User: The target is ribosomal RNA large subunit methyltransferase H from Pseudomonadota.

Target sequence: MKCKVISISHKPSSWEKEALQFYLKQLPKHIKISSVDVKPNSSKSMDQSLILDAECNEVLRHINKTEYTILWDRLGKKISSHGFADLIQDKADAGQDINFIIGGALGASDHLFQSSQLVLSASDLTFPHRLFKIFLIEQIYRACAIKNNHPYHK

Starting binder: GPEEVRARLWGEYMASMATLQAKHAKEFEAVGEGEGAPELAKAQTAELERTFKRDMLRVMREVRKARRAQ

Expert: Every structure and outcome here is a computed prediction, and nothing about binding has been measured.

User: The first step is Q21->F + M60->H in the binder. What happens?

Expert: Binder Q21, on the first helix, rests against target L125, while M60, on the second, covers target E18, A19 and F22. The variant ranks far worse than the start. It has no reliable predicted placement, so contacts cannot explain the drop.

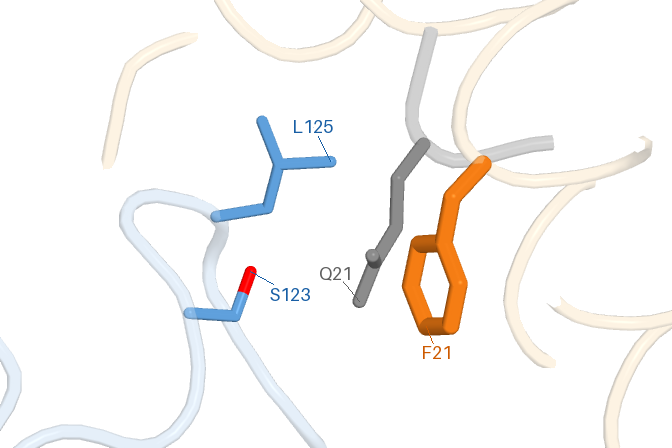
Q21->F overlaid on the earlier pose, with the old side chain gray, the new one orange and target S123 and L125 blue. These views use one predicted model apiece and draw its polar contacts as dashes; the text counts only contacts that most of the models share.

User: What about M14->K + Q21->Y + R64->V?

Expert: M14 grazes target F135, Q139 and R142, Q21 meets target L125, and R64 lies on target F22 and forms a salt bridge with E18. This scores far below the start, which remains the current lead. No dependable complex emerges, though losing the charge pair may contribute.

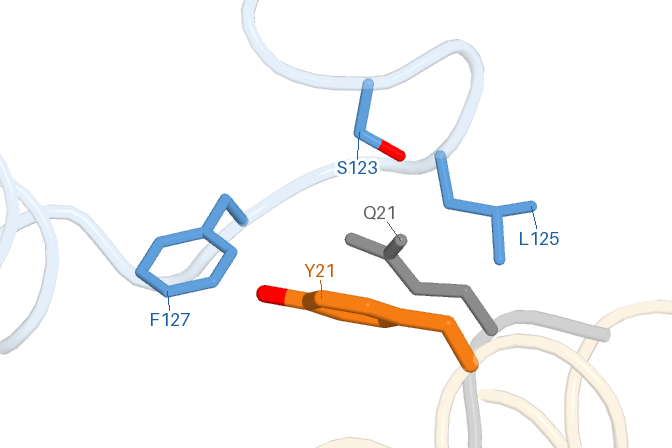
Q21->Y beside target S123, L125 and F127.

User: And R6->H + G11->A + L48->M?

Expert: R6 hydrogen-bonds to target Q26, pairs with E138 and leans on Y141 and Y152. G11 has no consistent partner, and L48 touches target F127. The combination ranks far better and becomes the current lead.

H6 sits among target F22, Y23 and Y152, hydrogen-bonding to Y23, and M48 meets target P128. Binder Q21 also gains a hydrogen bond to the target's T126 backbone. A compact polar ring may suit that aromatic cluster, and A11 may steady the helix without engaging the target, but their shares cannot be separated.

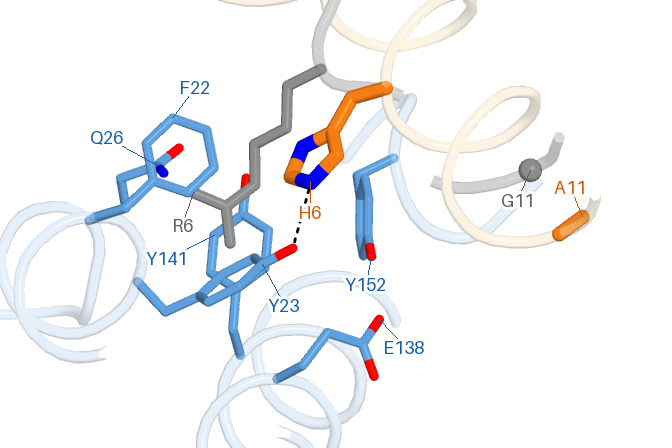
R6->H + G11->A with target F22, Y23, Q26, E138, Y141 and Y152.

User: How does H6->Y + A7->L + W10->I compare?

Expert: H6 occupies that aromatic cluster, A7 touches target Y152, and W10 spans target Y23, F135 and E138. The set is computed to be strongly unfavorable. Its placement is uncertain, but isoleucine plausibly cannot replace tryptophan's broad face.

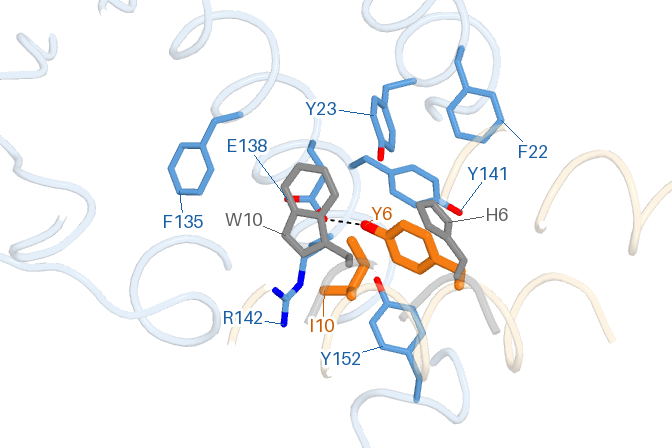
H6->Y + W10->I near target F22, Y23, F135 and E138.

User: What does H6->M + A18->F + Q21->F do?

Expert: H6 bonds to target Y23, A18 skims target L125, and Q21 bonds to the target backbone at D124 and T126. The result ranks far below the current lead, with no trustworthy pose. The nonpolar replacements cannot supply those hydrogen bonds, which may matter.

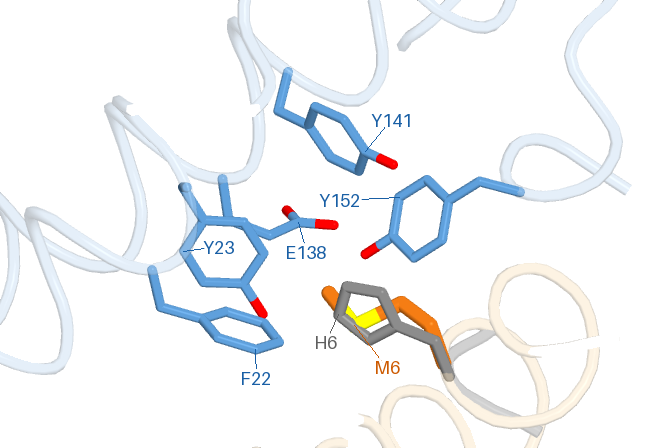
H6->M overlaid on the earlier pose, near target F22, Y23 and Y152.

User: Next is Y13->Q + F28->R + E49->D.

Expert: Neither Y13 nor F28 keeps a target contact, while E49 lies against target P128 and L131 and pairs with R130. This step scores above the current lead and replaces it.

The shorter D49 retains only the salt bridge, Q13 and R28 stay off the target, and binder M14 picks up target L125. These contacts do not clearly explain the gain.

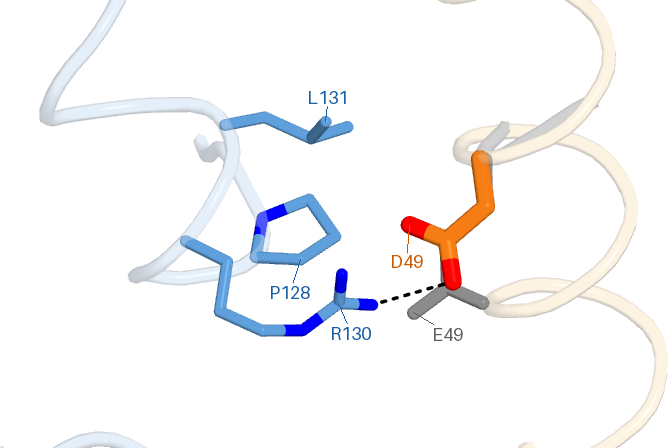
E49->D beside target P128, R130 and L131.

User: How about A7->Q + Q21->M + K53->A?

Expert: A7 meets target Y152, Q21 holds its backbone hydrogen bonds, and K53 lies on target W15. The variant ranks worse. Q7 and A53 keep the same partners, and M21 spreads over target L125, T126 and F127. That nonpolar contact may not repay glutamine's lost bonds, although binder R64 also slips off target F22.

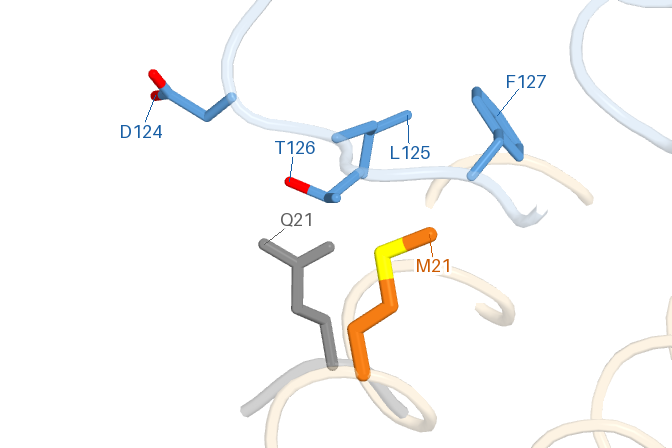
Q21->M along target D124, L125, T126 and F127.

User: What follows from W10->H + F52->W + K53->M?

Expert: W10 covers target Y23, F135 and E138, F52 nestles among target W15, F127, L131 and I134, and K53 flanks that same W15. Together the substitutions score far below the current lead.

H10 hydrogen-bonds to target E138 and R142 but leaves the aromatic rings, W52 loses target I134, and M53 keeps its partner. Poorer hydrophobic fit is a likely cost, despite the new bonds.

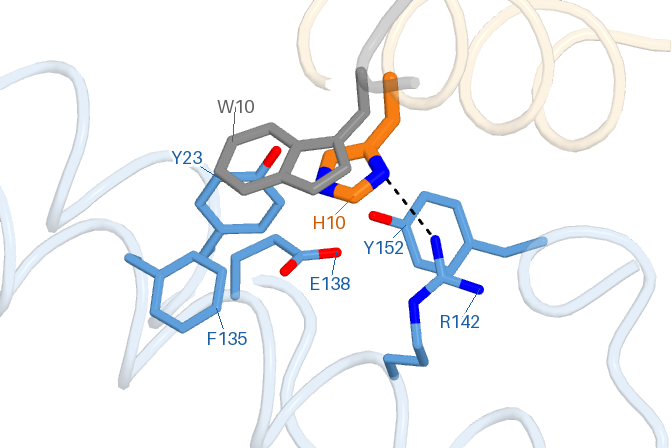
W10->H with target Y23, F135, E138 and R142.

User: And F52->M + R64->F + R67->W?

Expert: F52 fills its hydrophobic pocket, R64 pairs with target E18, and R67 hydrogen-bonds to target Q26. This is computed to be highly unfavorable, and the binder finds no convincing position. Removing the pocket's ring along with both polar links may be too much.

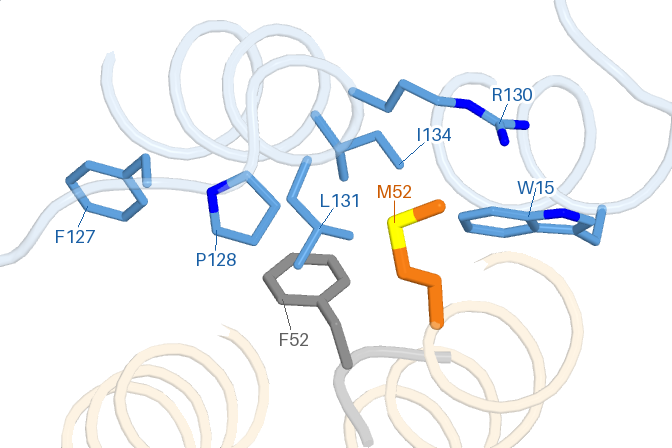
F52->M amid target W15, F127, L131 and I134.

User: What if H6->R + D49->E restores two starting residues?

Expert: H6 contacts target F22, Y23, Y141 and Y152, and D49 pairs with target R130. The variant ranks about level, so the current lead stays.

R6 trades the hydrogen bond to target Y23 for a salt bridge with E138, but approaches the positive R142. E49 exchanges its salt bridge for contact with target P128 and L131. These trades may roughly cancel.

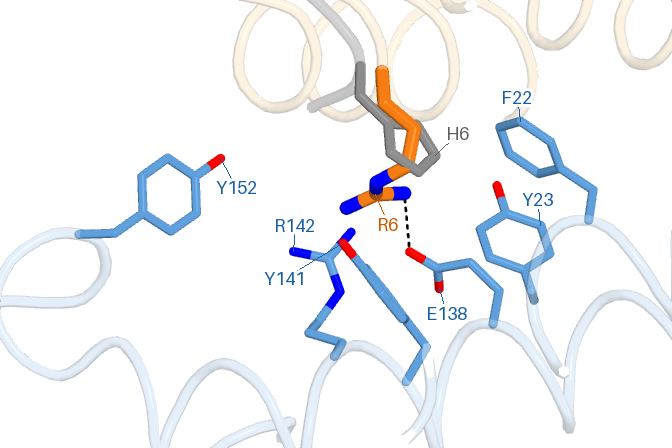
H6->R near target Y23, E138, Y141 and R142.

User: How does Q21->Y + K53->W fare?

Expert: Q21 bonds to the target's D124 and T126 backbone, and K53 rests on target W15. The pair ranks far worse. Y21 merely leans on target T126, while W53 touches target W15 and E18, and binder M56 loses that W15. Both the missing bonds and crowding by tryptophan could contribute.

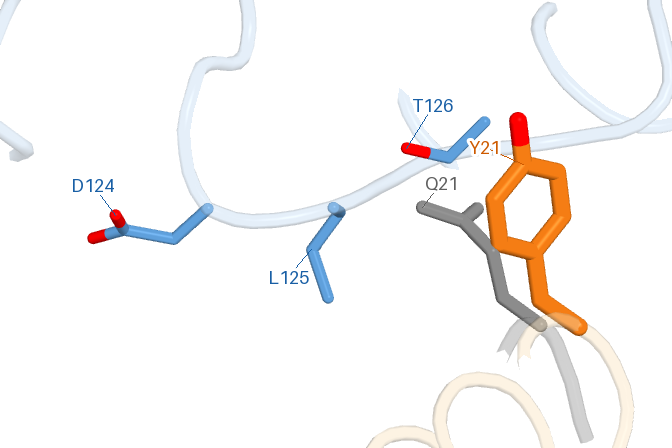
Q21->Y beside target D124, L125 and T126.

User: Consider E3->G + F52->K + K53->S.

Expert: E3 touches target H150 and Y152, F52 sits in its pocket, and K53 borders target W15. This scores far below the current lead and yields no credible pose. Putting a lysine charge into a nonpolar pocket would probably be costly.

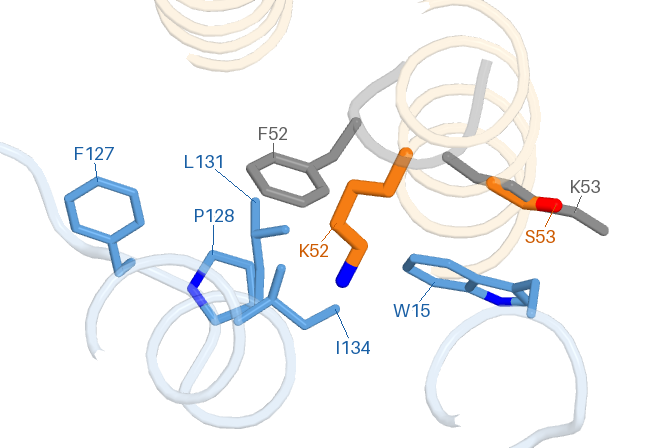
F52->K + K53->S with target W15, F127, L131 and I134.

User: What about H6->S + F52->W + R64->F?

Expert: H6 lies in the aromatic cluster, F52 reaches target I134 in the pocket, and R64 engages target E18 and F22. The step is computed to be very unfavorable.

S6 hydrogen-bonds to target Y23 and E138 but lacks the ring's packing. W52 misses target W15 and I134, and F64 only brushes target F22, with no salt bridge. Tryptophan again seems to fit the pocket poorly, though all three positions lose something.

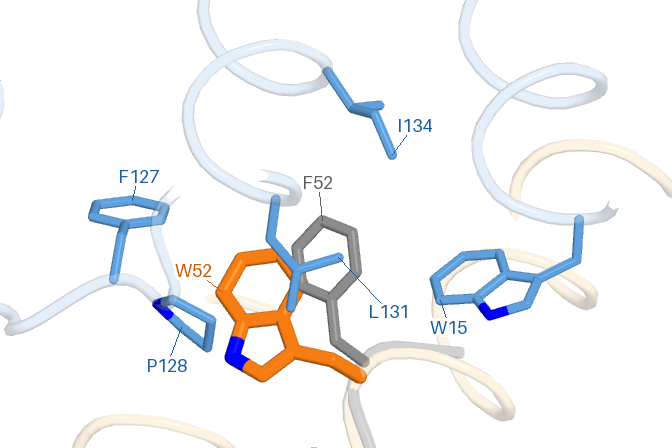
F52->W among target W15, F127, L131 and I134.

User: And E3->N + A18->L + Q21->A?

Expert: E3 meets target H150 and Y152, A18 scarcely reaches target L125, and Q21 bonds to the backbone on either side of it. The variant ranks far worse, and its contacts are too uncertain to read. Alanine's inability to make glutamine's bonds is one possible cause.

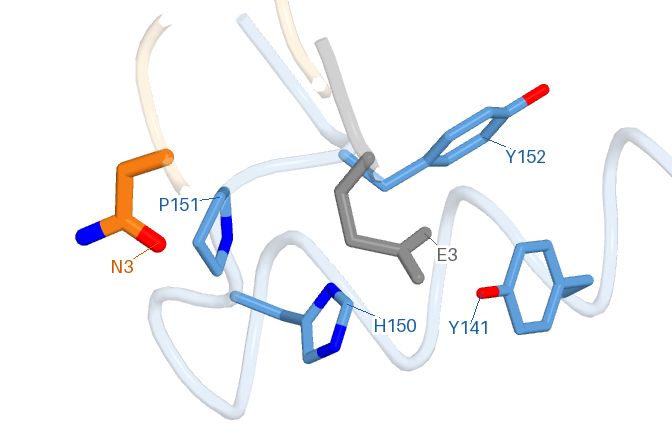
E3->N overlaid on the earlier pose, near target Y141, H150, P151 and Y152.

User: What does W10->Y + K53->M + M60->Y give?

Expert: W10 lies across target Y23, F135 and E138, K53 on target W15, and M60 against target E18, A19 and F22. It scores far below the current lead. With no reliable arrangement predicted, the cause stays open.

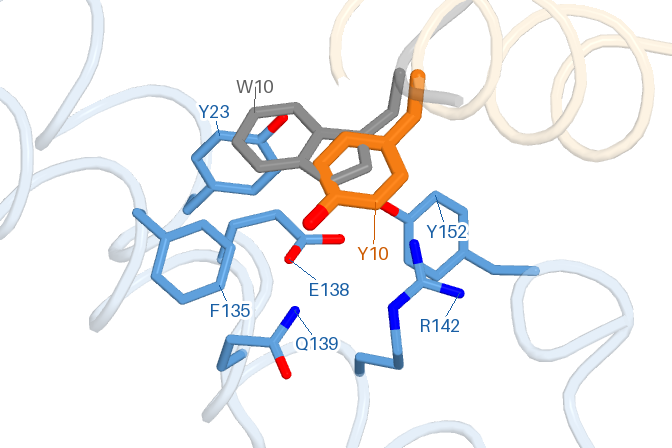
W10->Y overlaid on the earlier pose, with target Y23, F135 and E138.

User: How about A7->N + D49->E?

Expert: A7 touches target Y152, and D49 pairs with target R130. This ranks better and is carried forward as the current lead.

N7 only grazes target R142, E49 settles against target P128 and L131, and binder H6 gains target E138 while leaving F22 and Y152. Glutamate's extra carbon may help packing, but D49->E brings no net gain alongside H6->R, and its reverse belongs to an earlier improvement. The benefit may therefore depend on N7.

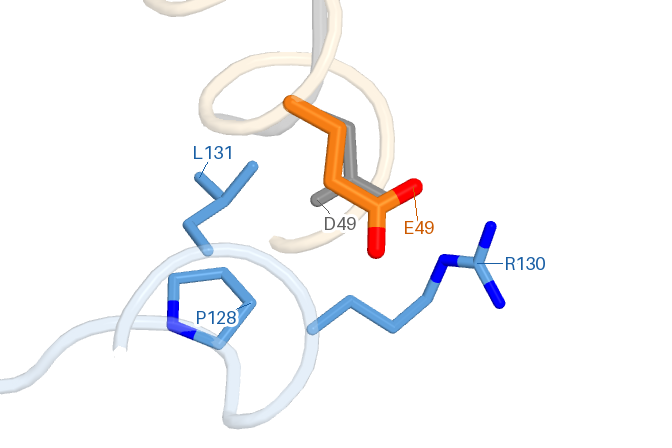
D49->E beside target P128, R130 and L131.

User: Next is E3->G + M17->W + Q21->F.

Expert: E3 now only skims the target around Y141 and H153. M17 and Q21 both touch target L125, with Q21 still bonded to the neighboring backbone. The combination is computed to be strongly unfavorable.

G3 has no lasting contact, W17 meets target F127, and F21 covers target L125 through F127. Binder W10 and F52 lose target F135 and W15, respectively, suggesting that the added bulk disturbs existing packing as well as costing hydrogen bonds.

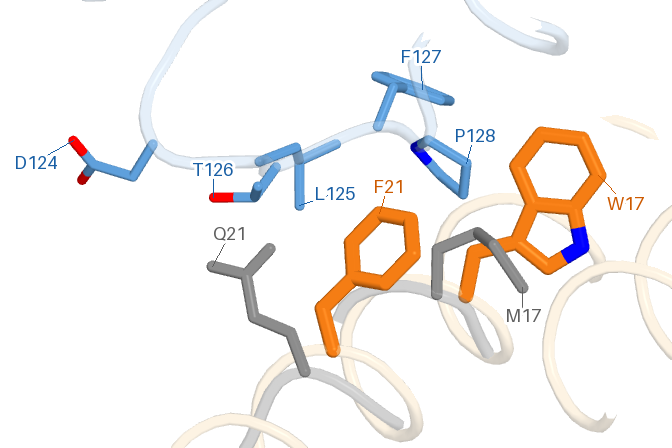
Q21->F + M17->W along target D124 through P128.

User: What happens with K53->R + V59->L + R67->K?

Expert: K53 rests on target W15, V59 hardly reaches target Y23, and R67 bonds to target Q26. The variant scores about even with the current lead and is not adopted. R53 and K67 preserve those interactions, as similar chemistry might suggest, and L59 reaches target F22 without evident net benefit.

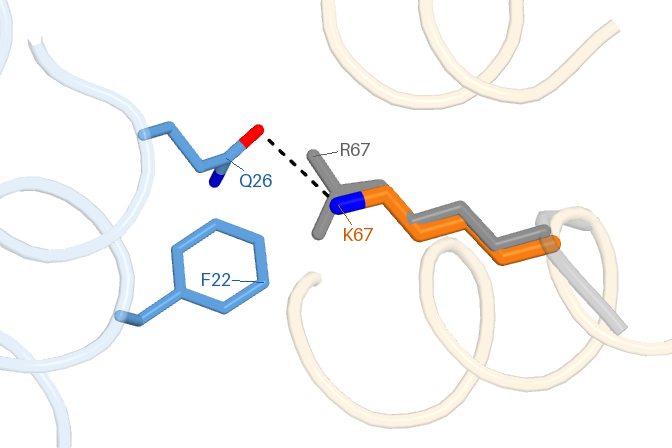
R67->K near target F22 and Q26.

User: And H6->R + G36->D + M48->L?

Expert: H6 bonds to target Y23 and touches E138 and Y141, G36 sits in a binder loop without a steady partner, and M48 meets target P128. This ranks worse.

R6 pairs with target E138 but loses Y23 and nears R142, D36 stays off the target, and L48 keeps its partner. Charge repulsion may contribute, yet H6->R also appears in a neutral step, so the other substitutions could matter.

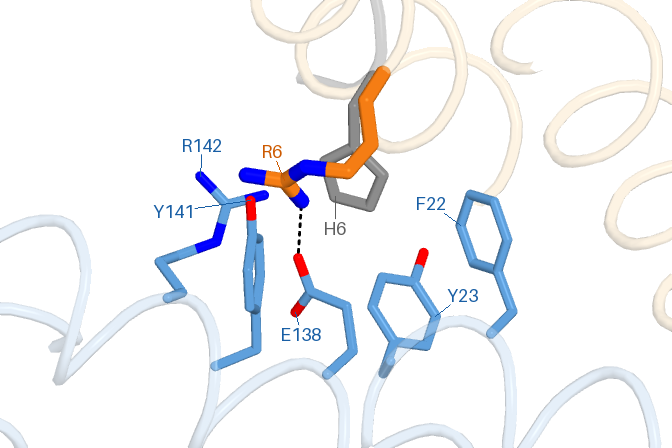
H6->R with target Y23, E138, Y141 and R142.

User: Which design ranks best overall?

Expert: The one formed by A7->N + D49->E, which ranks far better than the start and has a confidently predicted interface. With position 49 back at glutamate, its net substitutions are R6->H + A7->N + G11->A + Y13->Q + F28->R + L48->M.

Final binder: GPEEVHNRLWAEQMASMATLQAKHAKEREAVGEGEGAPELAKAQTAEMERTFKRDMLRVMREVRKARRAQ

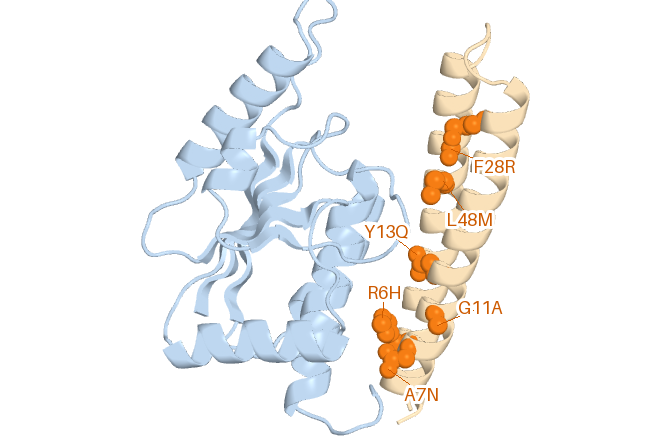
The final complex, with the target pale blue, the binder pale orange and side chains that differ from the start as orange spheres.

User: What does this target want from a binder?

Expert: The predictions favor a closely fitted hydrophobic center. Binder W10 offers a broad ring to target F135 and E138, and F52 fits among target W15, F127, L131 and I134. Flexible methionines fill in around them: M14, M17 and M48 along the target's L125 to P128 loop, and M56 and M60 along its W15 to Y23 helix.

At the edges, they favor specific polar groups: binder H6 bonding to target Y23, Q21 to the target's D124 and T126 backbone, R64 to target E18, and R67 to target Q26. Either acid appears acceptable at binder position 49, as does lysine or arginine at 53 and 67.

Since the substitutions come in groups, advice on single positions is inference. Still, every variant that replaces binder W10, Q21, F52, M60 or R64 ranks worse. The predictions argue against shrinking W10, enlarging or charging F52, and trading the polar links of Q21 or R64 for hydrophobic bulk.